Reshaping an antibody interface on Snapin

The surface this antibody covers on SNARE-associated protein Snapin is formed by two helical stretches, where leucine, valine and alanine side chains lie among arginines, aspartates and other polar residues.

The target sequence is: MAATAGLSSPAGPVDRDVFAEGLLEFLRPAVGQLDSHVHAVRESQVELREHIDSLAAELCRINEDQKVALDLDPYVKKLLNARRRVVLVNNILQNAQERLRRLSHSVGKETARRKAFLDTSSNYPHSSPSK

The starting antibody variable domains are: VH: EVQLQESGPSLVKPSQTLSLTCSVTGDSSTYDSWNWIRKFPGNKLEYMGYIDYDDYTGYNPSLESRISITRDTSKNQYYLQLNSVTTEDTATYFCARTNIFLRLDYWGQGTTLTVSS VL: QAVVTQESALTTSPGETVTLTCRSSTGAVTTSNYANWVQEKPDHLFTGLIGGTSNRLPGVPARFSGSLIGDKAALTITGAQTEDEAIYFCALEYNLLFVFGGGTKLTVL

Every structure and binding outcome here comes from computational prediction, and none has been measured. Numbering runs sequentially along each chain. Antibody residues are labelled heavy or light, and all others belong to Snapin. The starting antibody is our first running best.

We begin with light Leu96Trp, at a leucine that rests against Arg83, Arg84 and Val87. The replacement is predicted to be very harmful. No reliable binding arrangement emerges, perhaps because tryptophan is too bulky for this spot.

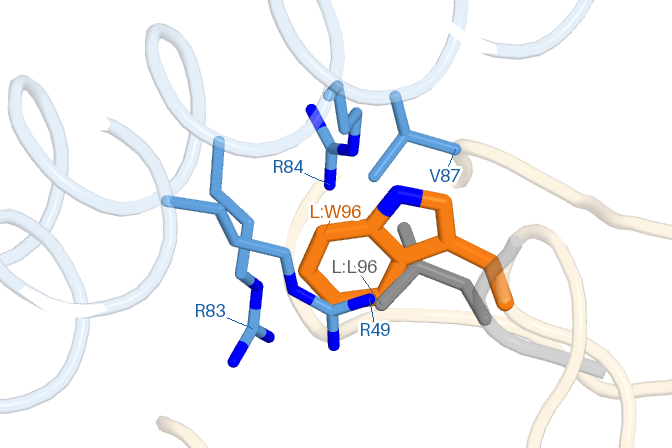
Light Leu96Trp is laid onto the earlier pose, with the old side chain gray, the new one orange, and Snapin's Arg83, Arg84 and Val87 blue. In every panel, a dashed line is a polar contact in that particular model; some don't hold up in repeat predictions, and the text doesn't count them.

Next come heavy Thr30Pro, heavy Ile100Val and light Asn95Gly. The threonine grazes Asp73, the isoleucine meets Cys60 and Leu80, and the asparagine touches Val87 while hydrogen bonding to Asn91 and Gln94. Together they are predicted to be harmless but bring no gain, so we leave them behind. Valine keeps Leu80 and bonds to Arg83 through its backbone, while glycine only brushes Val87, suggesting that the asparagine's bonds are dispensable.

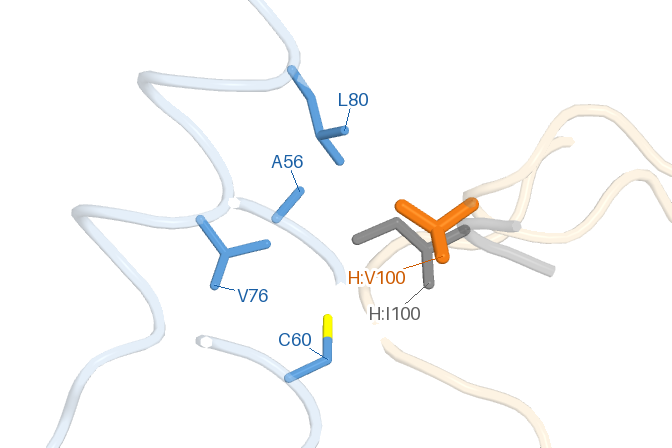
Heavy Ile100Val appears with Snapin's Cys60 and Leu80.

Now consider light Tyr34Gln, light Asn95Ile and light Leu96Tyr. The original tyrosine hydrogen bonds to Asp53, and the other two residues share Val87. This design is predicted to be harmful. Glutamine loses the Asp53 bond, isoleucine contacts Val87 and Asn91, and the new tyrosine bonds to Arg83. A ring at light 96 may again fit poorly, though its effect is not isolated.

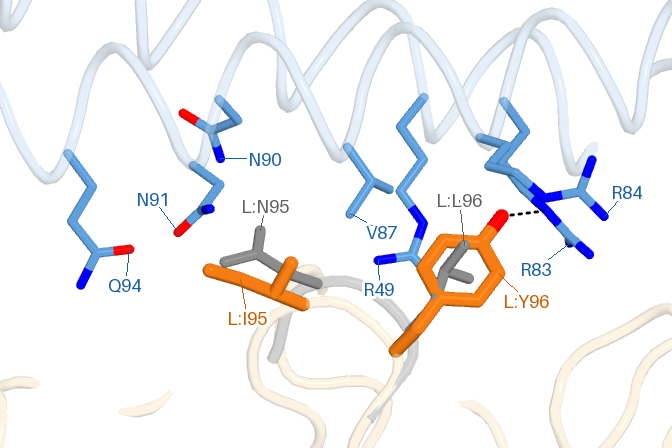
Light Leu96Tyr and Asn95Ile are shown with Snapin's Arg83, Val87 and Asn91.

Heavy Tyr53Glu and heavy Leu102Glu add two negative charges. The tyrosine lies against Lys77 and Leu80, bonding to Asn81 and the Lys77 backbone, while the leucine skims Arg49 and Arg83. The pair is predicted to be harmful. The antibody has no dependable placement, possibly because ring packing is lost or the charges are costly to bury.

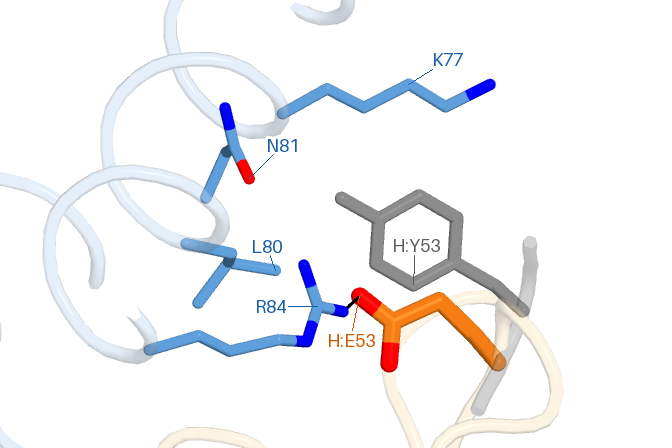
Heavy Tyr53Glu appears with Snapin's Lys77, Leu80 and Asn81.

Heavy Leu102Gln changes only that leucine at the edge of Arg49 and Arg83. It is predicted to be helpful, and this design becomes the running best. Glutamine settles against Arg83, and heavy Tyr53 gains a bond to the Asn81 backbone. An uncharged polar side chain plausibly suits these arginine surroundings.

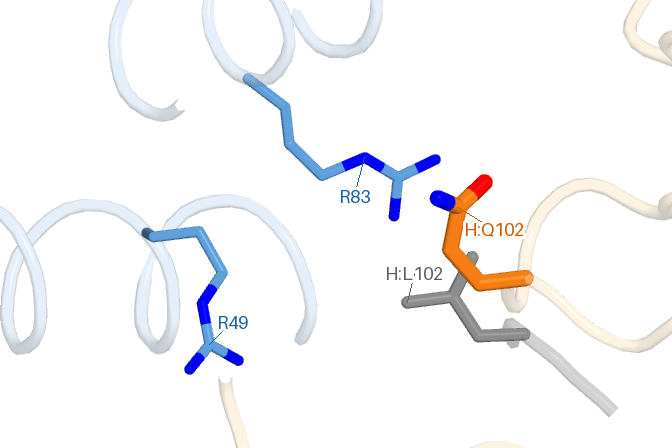
Heavy Leu102Gln is shown with Snapin's Arg49 and Arg83.

Onto that design go heavy Asp52Leu, heavy Tyr56Glu and light Tyr34Gln. The aspartate forms a salt bridge with Arg84, the heavy tyrosine leans on that arginine, and the light tyrosine bonds to Arg49 and Asp53. The prediction is that they are harmful. Leucine now touches Arg84, glutamate supplies a salt bridge, and glutamine meets Arg49 without either hydrogen bond. The placement of charge may matter, although the lost bonds could also contribute.

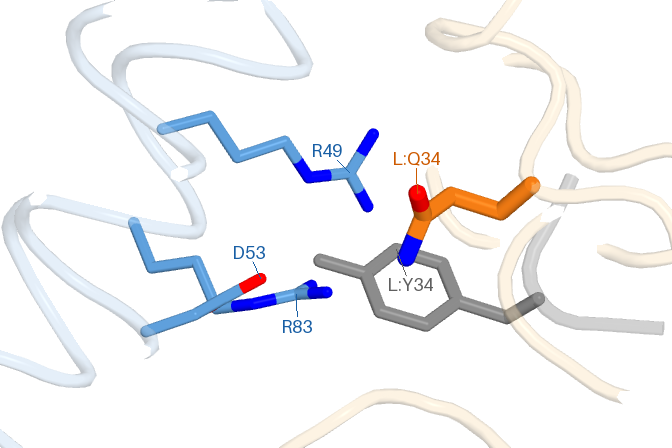
Light Tyr34Gln appears with Snapin's Arg49 and Asp53.

Heavy Tyr31Leu and heavy Tyr53Phe alter two tyrosines. The first covers Cys60, Asp73, Val76 and Leu80, and the second bonds to the backbone at Lys77 and Asn81. The pair is predicted to be harmless, leaving the running best unchanged. Leucine contacts Val76 and Lys77, and phenylalanine keeps Lys77 and Leu80, so packing may matter more here than the hydroxyls.

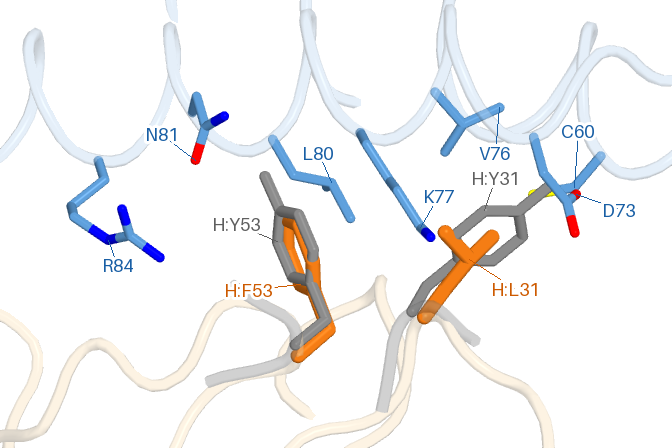
Heavy Tyr31Leu and Tyr53Phe are shown with Snapin's Val76, Lys77 and Leu80.

Heavy Tyr31Trp revisits the tyrosine over Val76 and Leu80, alongside light Asn95Gly, whose asparagine now rests on Asn91. This combination is predicted to be helpful, and both replacements carry forward. Tryptophan spans Asp73, Val76, Lys77 and Leu80, glycine makes only glancing contacts, and heavy Gln102 gains a bond to Arg49. The broader ring may cover the helix better, or glycine may relax its loop; we cannot separate the two.

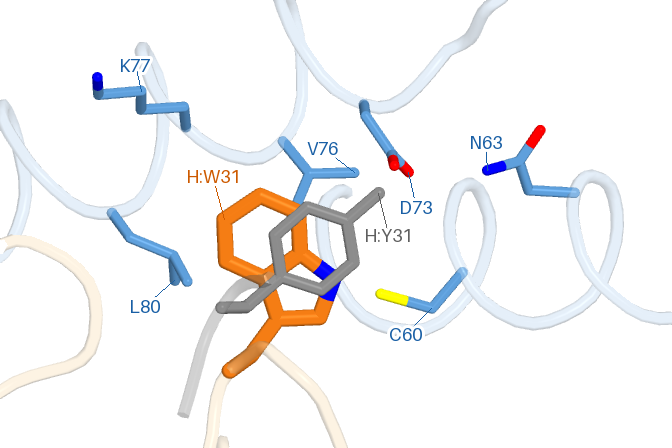
Heavy Tyr31Trp appears with Snapin's Asp73, Val76, Lys77 and Leu80.

The following design combines heavy Ser33Gly, heavy Gln102Leu and light Thr31Lys. The serine has no lasting target contact, the glutamine engages Arg49 and Arg83, and the threonine grazes Val46. Predicted to be helpful, all three enter the running best. Leucine keeps Arg83 but loses the Arg49 bond, lysine brushes Val46 and Glu50, and glycine makes no steady contact. Elsewhere, heavy Ile100 reaches Ala56 and the light Gly95 backbone bonds to Asn91. The replaced residues' contacts do not explain the gain, which may come from loop adjustments that make glutamine unnecessary.

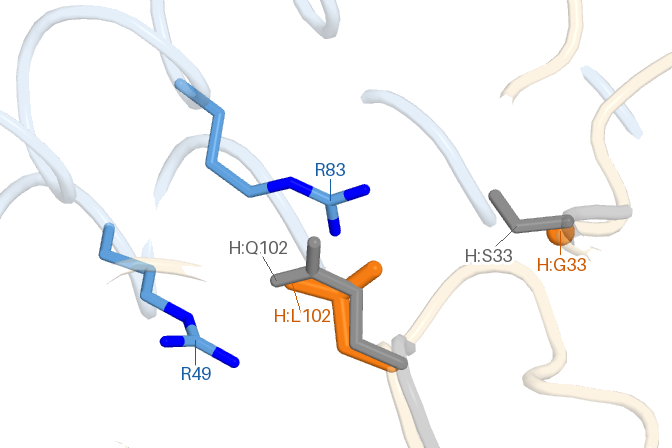
Heavy Gln102Leu and Ser33Gly are shown with Snapin's Arg49 and Arg83.

Now take heavy Tyr56Arg, light Tyr34Leu and light Gly95Leu. The heavy tyrosine lies on Arg84, the light tyrosine touches Arg49 and bonds to the Val46 backbone, and the glycine bonds to Asn91. This set is predicted to be strongly harmful. The leucines make packing contacts without those bonds. The new arginine bonds to Asn81 but sits close to Arg84, which loses its salt bridge with heavy Asp54. Charge repulsion is a likely contributor.

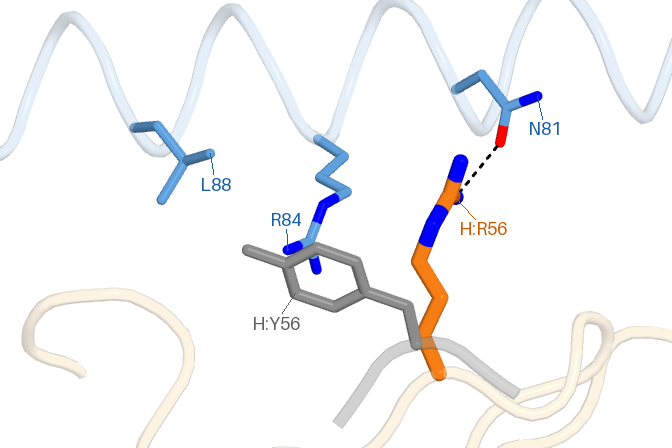
Heavy Tyr56Arg appears with Snapin's Asn81 and Arg84.

Light Tyr34Pro alone removes the ring beside Val46 and Arg49. It is predicted to be harmless, and the running best stands. Proline scarcely reaches Arg49, while light Asn33 gains a bond to Gln94. The tyrosine seems dispensable here, which cautions against blaming its removal for earlier losses.

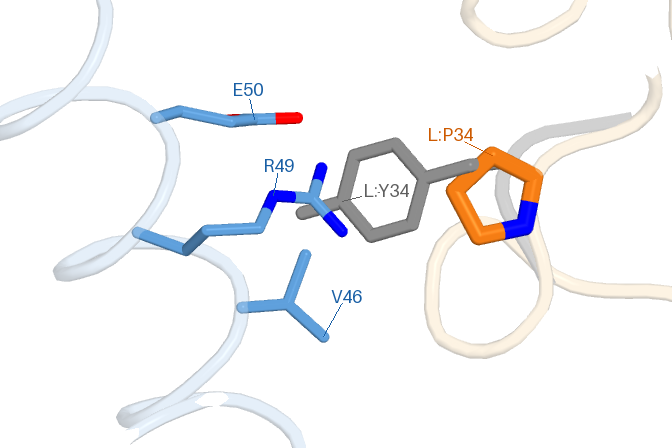
Light Tyr34Pro is shown with Snapin's Val46 and Arg49.

Light Ser32Gly takes away a hydrogen bond partner of Arg42. The predicted effect is neutral, and serine stays. Glycine only brushes Val46, suggesting that the bond contributes little.

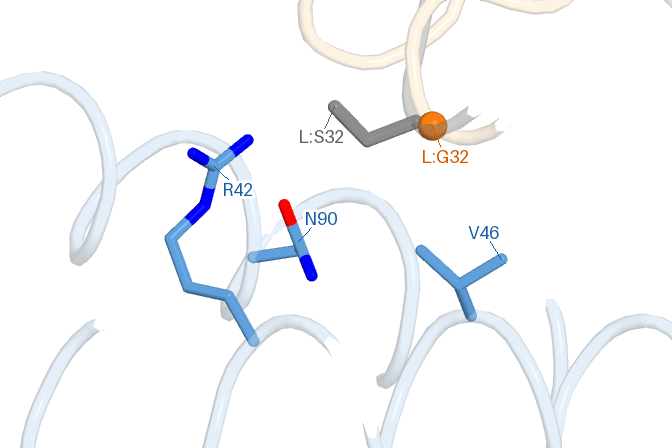
Light Ser32Gly appears with Snapin's Arg42 and Val46.

Heavy Tyr53Trp enlarges a ring that touches Leu80 and bonds to Asn81. This is predicted to be harmless, though it is not adopted. Tryptophan lies across Lys77, Leu80 and Asn81, perhaps trading hydrogen bonds for comparable packing.

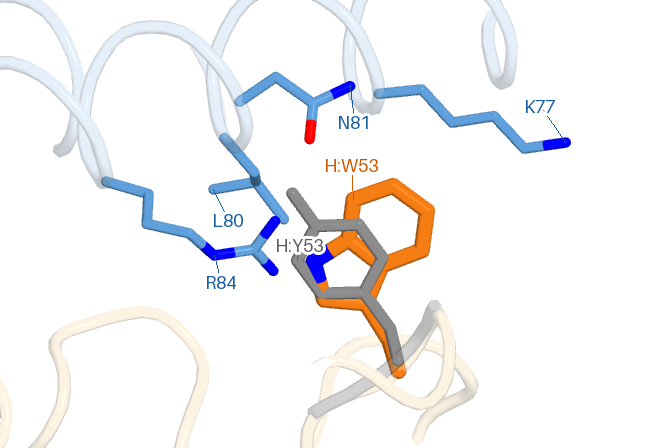
Heavy Tyr53Trp is shown with Snapin's Lys77, Leu80 and Asn81.

Heavy Tyr56Trp enlarges the ring resting on Arg84. It is predicted to make little difference, so tyrosine remains. Tryptophan keeps the same partner, and its extra area apparently adds nothing.

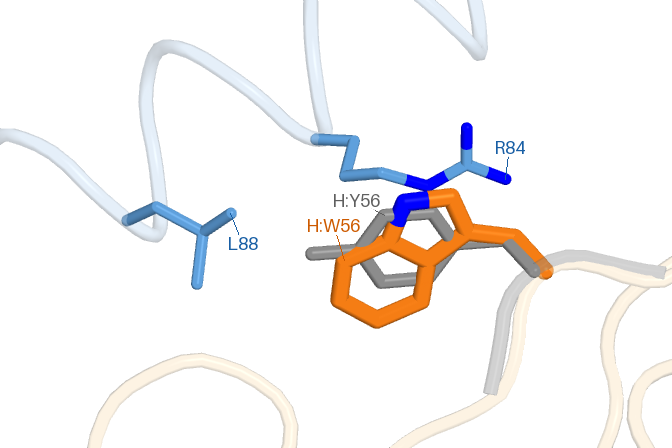
Heavy Tyr56Trp appears with Snapin's Arg84 and Leu88.

Next we pair heavy Asp54Lys with heavy Ile100Trp. The aspartate bridges to Arg84, while the isoleucine contacts Ala56 and Leu80 and bonds through its backbone to Arg83. The result is predicted to be very harmful. Tryptophan retains those contacts, but lysine hardly reaches Asn81, the antibody shifts, and heavy Asp52 also loses its Arg84 bridge. Charge reversal, added bulk or both could be responsible.

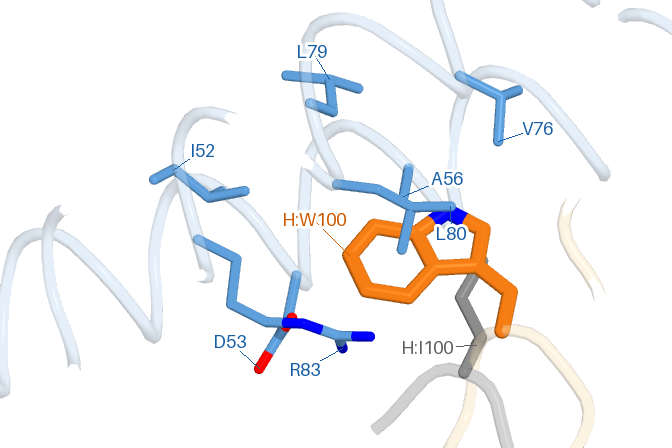
Heavy Ile100Trp is shown with Snapin's Ala56, Leu80 and Arg83.

Heavy Tyr56Phe removes the hydroxyl from the ring on Arg84. Predicted to be harmless, it does not displace the running best. Phenylalanine holds the contact, so an aromatic face against the arginine seems sufficient.

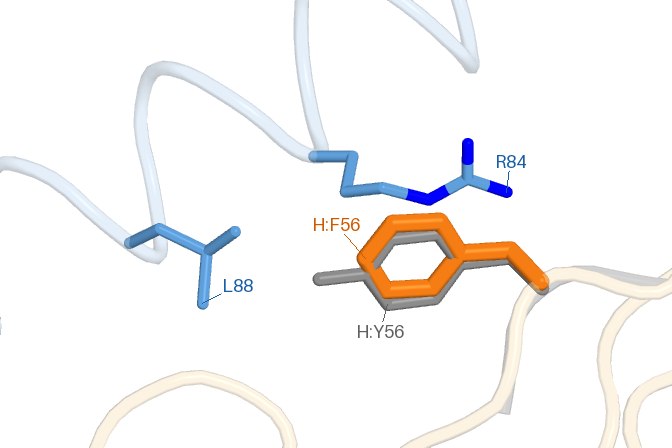
Heavy Tyr56Phe appears with Snapin's Arg84 and Leu88.

Heavy Ile100Gly deletes the side chain touching Ala56 and Leu80. This replacement is predicted to be severely harmful. Glycine barely reaches Leu80, the Arg83 bond disappears, and heavy Phe101 loses Asp53. An unfilled hydrophobic space and a looser loop are plausible causes.

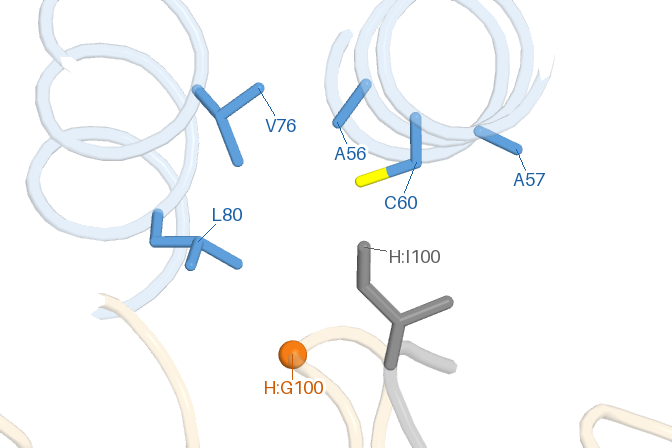
Heavy Ile100Gly is shown with Snapin's Ala56 and Leu80.

The overall best design therefore carries heavy Tyr31Trp, heavy Ser33Gly, light Thr31Lys and light Asn95Gly, with heavy 102 back at leucine. It is predicted to be far better than the start, with moderate confidence in its interface.

Its sequence is: VH: EVQLQESGPSLVKPSQTLSLTCSVTGDSSTWDGWNWIRKFPGNKLEYMGYIDYDDYTGYNPSLESRISITRDTSKNQYYLQLNSVTTEDTATYFCARTNIFLRLDYWGQGTTLTVSS VL: QAVVTQESALTTSPGETVTLTCRSSTGAVTKSNYANWVQEKPDHLFTGLIGGTSNRLPGVPARFSGSLIGDKAALTITGAQTEDEAIYFCALEYGLLFVFGGGTKLTVL

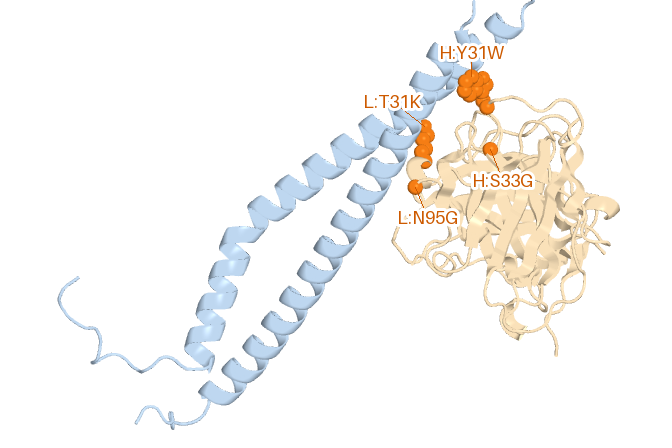
The whole complex shows Snapin in pale blue and the antibody in pale orange, with changed side chains as orange spheres.

So what does Snapin want from a binder? Around Arg84, the predictions favor aspartates at heavy 52 and 54 and an aromatic ring at heavy 56. Around Leu80, they favor a ring at heavy 53, a medium, branched hydrophobic side chain at heavy 100, and tryptophan at heavy 31, the last in company with glycine at light 95. Leucine suits light 96 beside Val87, while the hydrogen bonds from light 32 and 34 appear optional. The predictions argue against tryptophan at light 96 and glycine at heavy 100 and, less directly because those replacements came in combinations, against positive charge beside Arg84.